Design review of a minibinder against the TNT 1-94 Pol polyprotein

The target was the retrovirus-related Pol polyprotein from transposon TNT 1-94, from Mesangiospermae.

Target sequence: MEKSHLEMEKFDSRKDFKLWKIKIRDVLIQKGLHKALLGKEKKLKSMEDDEWDEQDEKAVSTIHLCLADEVIFNVKEEKIAASLWTKLKRFYQTKSLNEGRHQSVGYIP

Starting binder sequence: PPPPETEGERALRRQQRHEDFMVRVLARLLPGYSEAVREAATQAVLLDYAFSDEVGELPEAVVERMARRALRRWRAR

Co-folded model of the target and the binder:
Amino acid sequence: MEKSHLEMEKFDSRKDFKLWKIKIRDVLIQKGLHKALLGKEKKLKSMEDDEWDEQDEKAVSTIHLCLADEVIFNVKEEKIAASLWTKLKRFYQTKSLNEGRHQSVGYIP
Amino acid sequence: PPPPETEGERALRRQQRHEDFMVRVLARLLPGYSEAVREAATQAVLLDYAFSDEVGELPEAVVERMARRALRRWRAR
């Protein structure tokens, strides 16, 4: 039995993205949609293009349903699961990366 | 001036370039395996990267370690 009503709390900017990432991975695996995040260029050779496109649409829909409205607004222009995913990581995981510029050799005051 | 690519589009292109590199590394590491095994292992490594906290390009040694982990999982199936 699938957990459609308990898929997860919606992600908003006040929550821990890394924790949410674990949960959404599990949701996508349970639905058989997680490979859509690789993008069509990495589709298994045995999968037909139409089959992959349908998987992709379902993955995008599933991710949207796990996002608060404010987050959807920020990523709604992304049409495929791969670009949606990388933008979510960019917006919500990469805040640490902006601080991380200071960690590498780019610490020129 | 024309509007720049979105941050999401830039990140996606970077990810795609790095995934192509990872595929080339995996191709060198898996020559003794069937095409099905190589494809499955490649998929597993790319998914691990997509869900990881890693950003930017991974060193070849890291990709190799991920590949060996994926092969153990596939073999244990």

All structures were predicted, and whether a mutation strengthened, weakened or maintained binding was decided by computation rather than by measurement.

The first variant, E7R in the binder's first helix, was about as likely to bind as the starting design, by the model. E7 had rested against target R90, and the arginine put a like charge beside that residue. Binder Q15 gained a hydrogen bond to target T86, which may have offset any repulsion. The starting design remained the parent, the design on which each new variant was built.

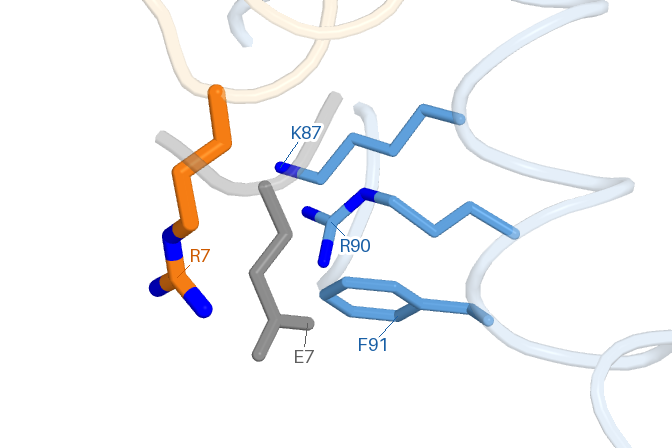
E7R is shown near target K87, R90 and F91, with the old side chain in gray, the new one in orange and target residues in blue. These views use one predicted model apiece and draw its polar contacts as dashes; a bond that most other predictions lack is treated as absent in the text.

F51V, in the second helix, also left the predicted chance of binding about where it was. The phenylalanine had lain against target R25, H34, L37 and W85, with its backbone hydrogen-bonded to target K21. Valine kept that bond and the contacts with R25 and W85, but fell short of H34 and L37. Binder A11 and Q15 picked up contacts with target T86 and K89, respectively. The aromatic ring was apparently dispensable.

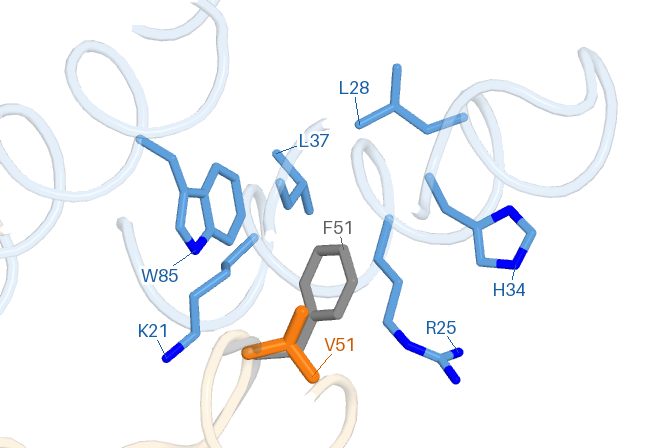
F51V is shown with target K21, R25, H34, L37 and W85.

With L47Y, one turn earlier in that helix, the model found binding less likely. Leucine had fitted against target H34, K35 and L38, whereas tyrosine kept H34 and met R25 instead of K35 and L38. The longer, rigid side chain probably could not settle into the space that suited a branched aliphatic one.

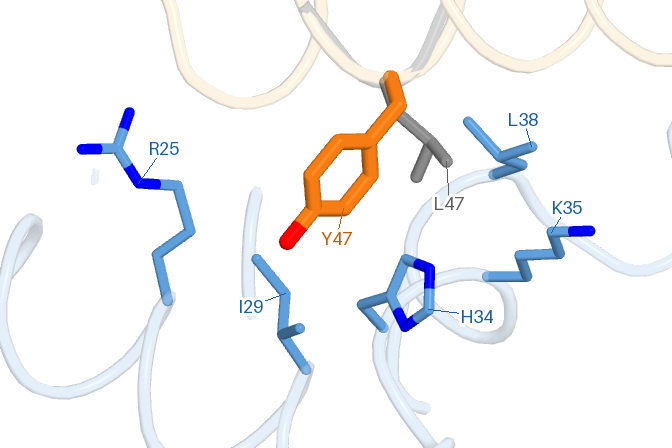
L47Y is shown with target R25, H34, K35 and L38.

Q15S made no appreciable difference to the prediction. The glutamine, in the first helix, had only grazed target T86, and the shorter serine had no lasting contact with the target. There had been little to lose at this position.

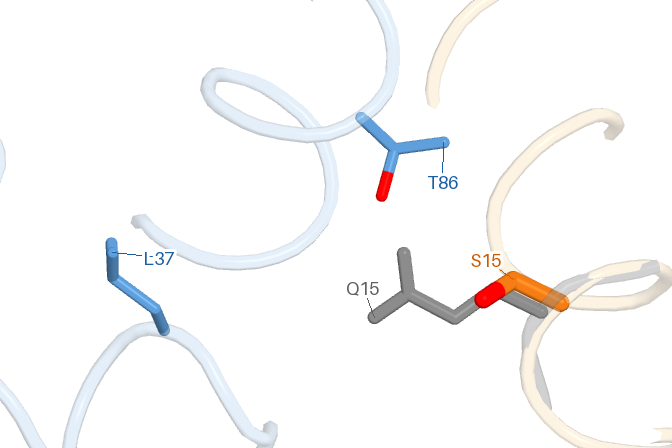
Q15S is shown with target L37 and T86.

The L12R variant was level with the parent in its modelled likelihood of binding. L12, also in the first helix, had covered target A82, S83 and T86. Arginine kept A82 and S83 and extended to form a salt bridge with target E41 and a hydrogen bond to the backbone of target L38, while binder Q15 bonded to T86. Its long aliphatic stem could plausibly stand in for leucine, but the added polar contacts brought no net gain.

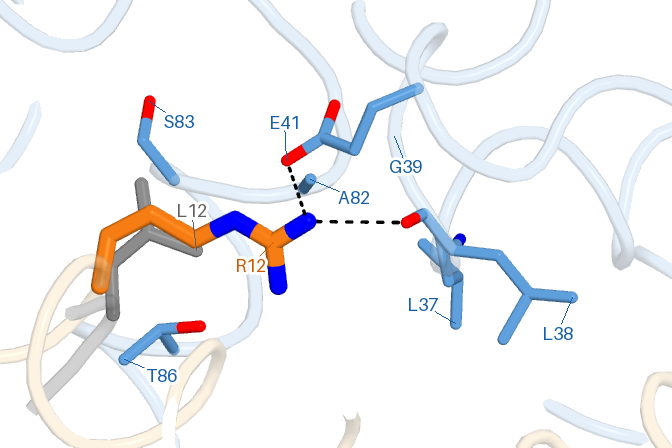
L12R is shown with target L38, E41, A82, S83 and T86.

A11Q/A50W/F51E/V55W was far less likely to bind, according to the model. On the second helix, the backbone of A50 had hydrogen-bonded to target W85 and K89. Tryptophan lay across target L37, L38, W85 and T86, but those bonds were gone. E51 formed a salt bridge with target R25 while losing the bond to K21 and the contacts with H34, L37 and W85. Q11 leaned on target R90, and W55, in the loop after the second helix, lost valine's contact with target L97. Bulk at 50 and charge at 51 may have unseated the end of the helix, though no mutation was isolated.

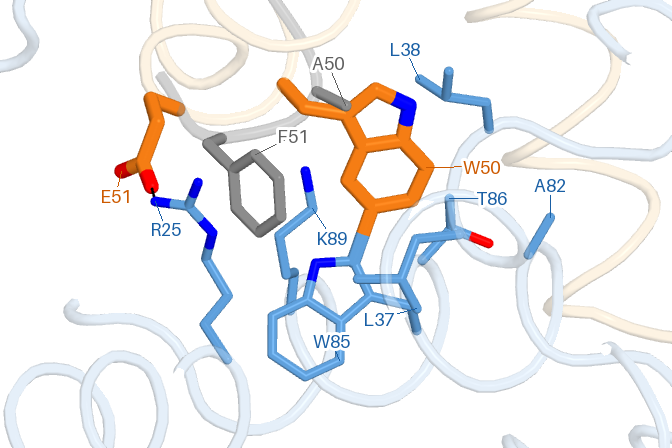
F51E and A50W are shown with target R25, L37, L38, W85 and K89, with the old binder laid onto the new pose.

For Q15L/E39L/Q43Y/F51I, the predicted likelihood of binding fell steeply. The model could not place this binder reliably, so only the parent's contacts could be read. There, E39 and Q43 on the second helix had touched target L44 and hydrogen-bonded to the backbone of target K45 and K42, respectively, and Q43 had also met target L38. Leucine could not make the first bond, and tyrosine was unlikely to reproduce the second. Since serine at 15 and valine at 51 had been tolerated, suspicion fell on 39 and 43, without clearing the other two mutations.

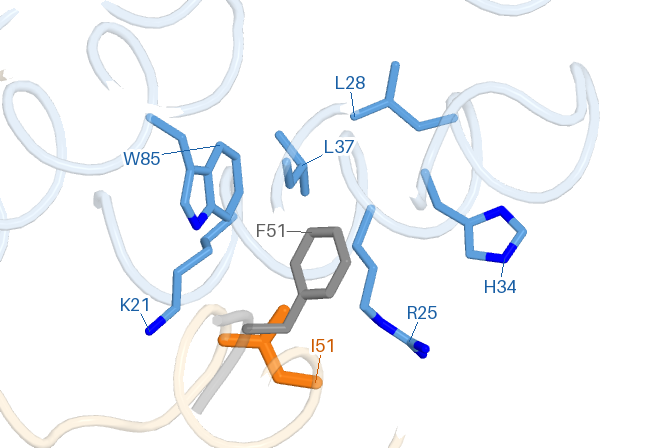
F51I is shown with target K21, R25, H34, L37 and W85.

L12Y was neither more nor less likely to bind than the parent, by the model. Tyrosine retained target A82 and S83 and traded T86 for I80. Taken with the arginine variant, this suggested a fairly open surface that accepted large side chains of differing chemistry.

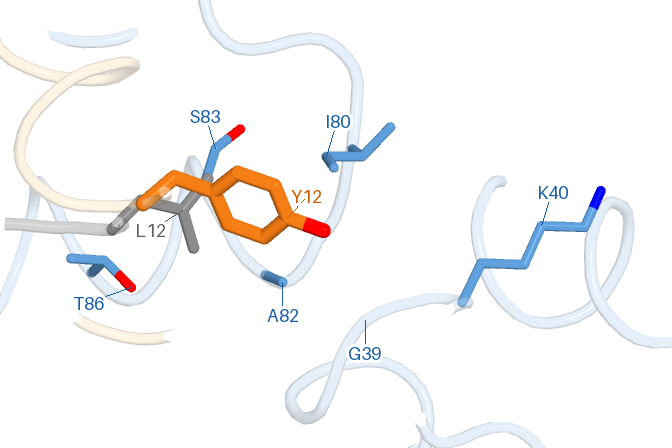
L12Y is shown with target I80, A82, S83 and T86.

L12D lowered the computed chance of binding. Aspartate lost target A82 and S83 and only brushed T86. Leucine, arginine and tyrosine had all reached A82 and S83, so the likely requirement was enough length and nonpolar surface to cover them, which a short acid lacked.

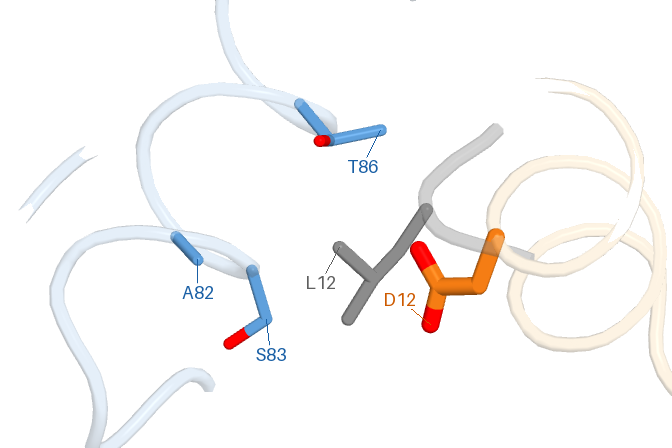
L12D is shown with target A82, S83 and T86.

The model rated G8Y/A11L/Q43W/L46A much less likely to bind. It produced no trustworthy arrangement of the complex. In the parent, G8 and A11 of the first helix had both sat lightly against target T86, where larger side chains might be crowded. On the second helix, the mutations removed the glutamine that bonded to the backbone of target K42 and the leucine that lay against the same residue. Any of these changes could have contributed.

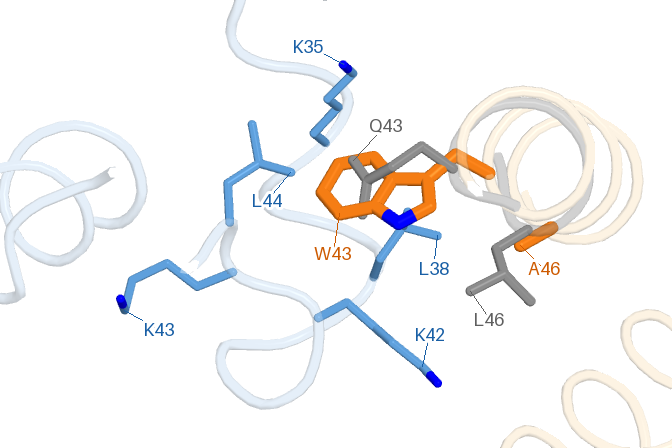
Q43W and L46A are shown with target K35, L38, K42 and L44.

F51Q alone made binding far less likely in the prediction. Again the binder had no dependable placement. Valine had been accepted here, so losing the ring was not a sufficient explanation. More probably, the site formed by target L37, W85, H34 and the stem of R25 needed a nonpolar occupant, and an amide was costly to bury there.

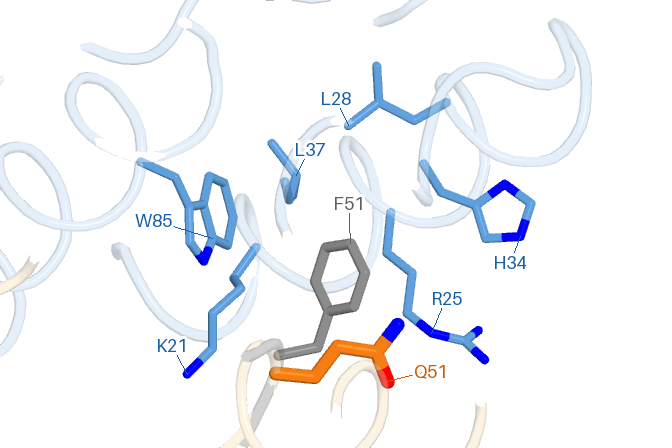
F51Q is shown with target R25, H34, L37 and W85, with the variant laid onto the earlier design's pose.

E7R/E39D/A50R/D53S came out less likely to bind than the parent, by the model. R50 kept the backbone bonds to target W85 and K89 and added both close contact and hydrogen bonds with target L37 and L38. The other positions gave ground. R7 left target R90 and only skimmed F91, and the shortened D39 lost the bond to the backbone of target K45. S53, in the loop, kept its backbone bond to target Q93 but gave up the salt bridge with K21 and the contact with K18. As E7R had been neutral alone, the losses at 39 and 53 were plausible causes, although a cost from arginine at 50 could not be excluded.

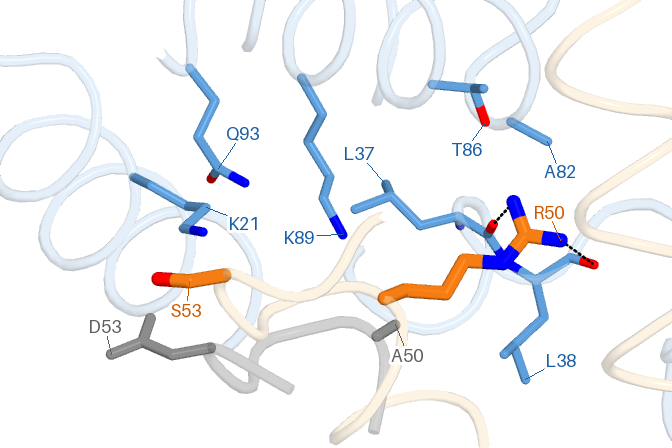
A50R and D53S are shown with target K21, L37, L38, K89 and Q93.

A50V was more likely to bind, by the model. Valine preserved the backbone hydrogen bonds to target W85 and K89 and added a nonpolar contact with target L37, while binder Q15 gained a hydrogen bond to K89. The two extra methyl groups seemed to fill a small gap without displacing the helix. This variant became the parent.

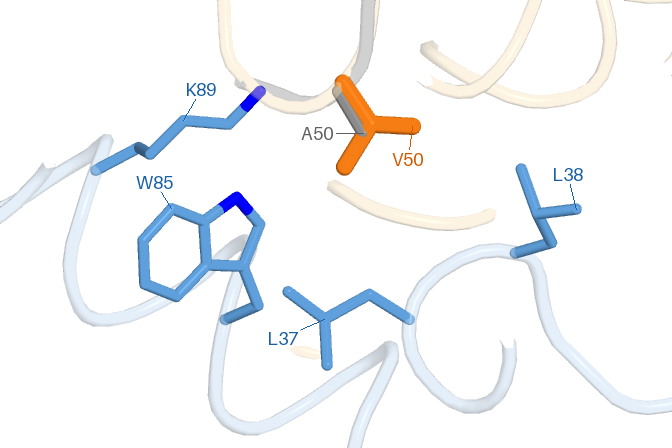
A50V is shown with target L37, L38, W85 and K89.

On that background, Q16K/L46Y/V50Y/F51L sharply reduced the modelled likelihood of binding. Y50 met target L38 and hydrogen-bonded to K42, but lost L37 and the backbone bonds to W85 and K89. Of the phenylalanine's partners, L51 retained only target R25. Y46 stayed against K42, and K16 lost glutamine's faint contact with target E41. Binder T6 also came away from target E77 and E78, and new contacts from binder E19 and V55 did not make up the difference. As with tryptophan, an aromatic residue at 50 coincided with the loss of backbone bonds at both 50 and 51, which suggested crowding but did not establish it.

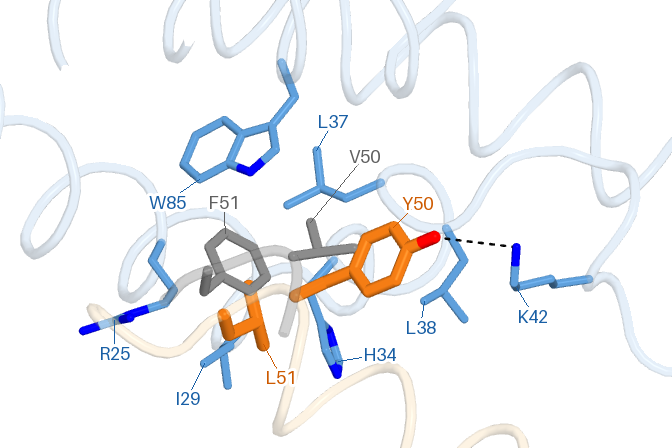
F51L and V50Y are shown with target R25, L37, L38, K42 and W85.

E9Y left the predicted likelihood of binding essentially unchanged. The glutamate, in the first helix, had been in marginal contact with target E78 and S83. Tyrosine lay against I80 and S83, and binder E19 formed a salt bridge with target K42. As with L12Y, reaching I80 brought no evident benefit, and the mutation was not kept.

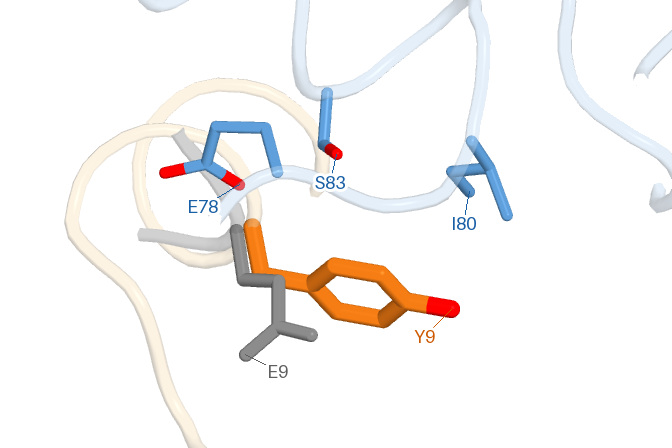
E9Y is shown with target E78, I80 and S83.

The model saw little to choose between V55T and the parent. In this parent, V55 had no consistent target contact, and the similarly sized threonine came only fleetingly near target Q93 and K95. Neither side chain appeared to carry much of the interface.

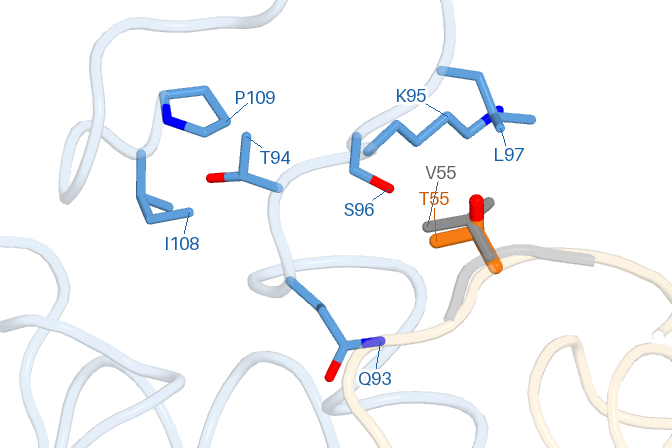
V55T is shown with target Q93, T94, K95 and L97.

R14K/E19A/V55E/E60R raised the computed likelihood of binding. R14 in the first helix had held a positive charge near target R90, whereas K14 stayed clear of the target. E55 gained a contact with target T94, and binder Q16 formed hydrogen bonds to target K42 and the backbone of L38. Position 19 remained at the fringe of K42, and position 60, in the third helix, made no steady contact with either side chain. Relief of repulsion and the new contacts could each have helped, but the mutations were not tested separately. All four were carried into the new parent.

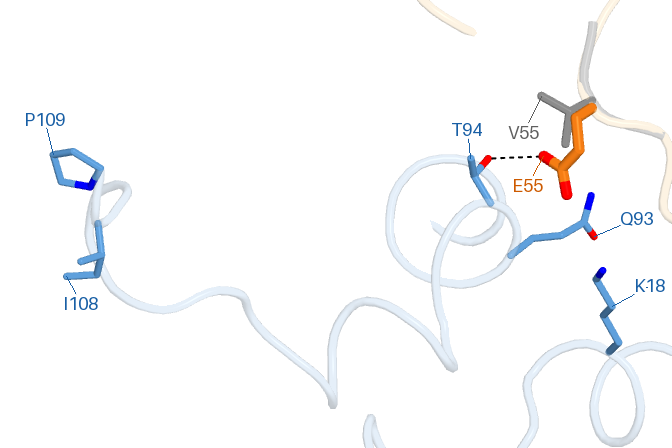
V55E is shown with target K18, Q93 and T94.

G8A/A11L/Q16A/E54D was predicted to be much less likely to bind than that parent. The backbone of G8 had hydrogen-bonded to target E78 and T86. Alanine lost those bonds, and binder T6 lost its hold on target E77 and E78. L11 lay against target T86 and R90, A16 could not make glutamine's bonds to target L38 and K42, and D54 stayed as peripheral as the glutamate had been. Added bulk at 8 or 11 may have pushed the start of the first helix away, but its effect could not be separated from the loss of Q16.

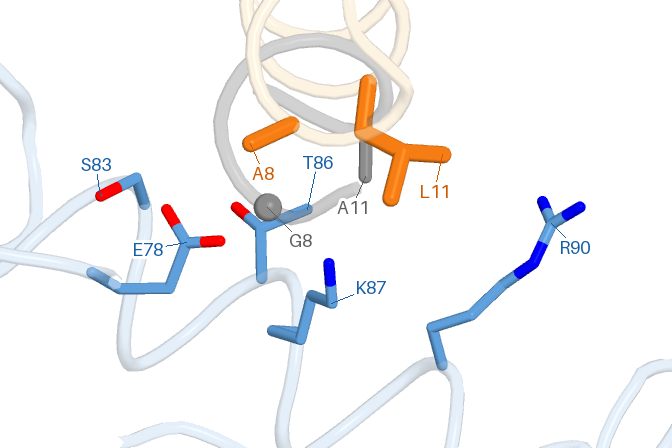
G8A and A11L are shown with target E78, T86, K87 and R90.

The best design overall was therefore R14K/E19A/A50V/V55E/E60R. By the model it was far more likely to bind than the starting design, and its interface was predicted with confidence.

Final binder sequence: PPPPETEGERALRKQQRHADFMVRVLARLLPGYSEAVREAATQAVLLDYVFSDEEGELPRAVVERMARRALRRWRAR

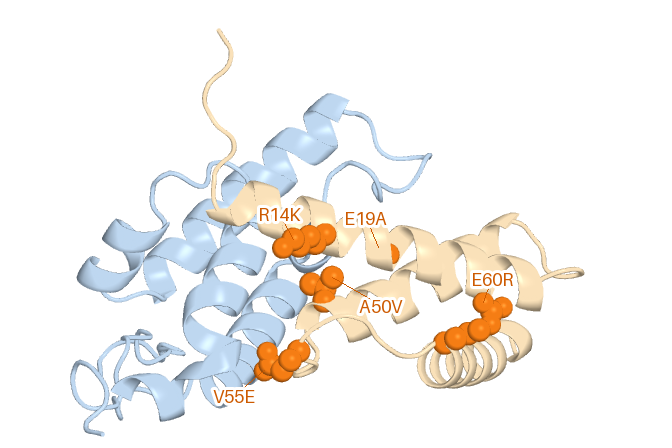
The final complex is shown with the target in pale blue, the binder in pale orange and the side chains that differ from the start as orange spheres.

The predictions favored a snug nonpolar fit between the end of the binder's second helix and target H34, L37, L38 and W85. That meant leucine rather than tyrosine at 47, valine at 50, and phenylalanine or valine at 51, with the backbone at 50 and 51 bonded to target W85, K89 and K21. Glutamine at 51 was strongly disfavored even alone. Large residues at 50 appeared only in combinations, all of which did worse, as did those carrying glutamate, isoleucine or leucine at 51.

Around this core, the favored designs kept L46 against target K42, D20, E35 and D53 paired with target K42, K45 and K21, and E39 and Q43 bonded to the backbone of the target loop from K42 to K45. None of these was mutated alone, so their individual worth remained uncertain. On the first helix, the predictions favored a side chain at 12 long enough to cover target A82 and S83, and disfavored aspartate. With less direct support, they also favored small residues at 8 and 11 near target T86 and a glutamine at 16 that reached L38 and K42. Extra contacts at the edges earned little, and the pattern to avoid was gaining side-chain contacts at the expense of the backbone hydrogen bonds that appeared to seat both helices.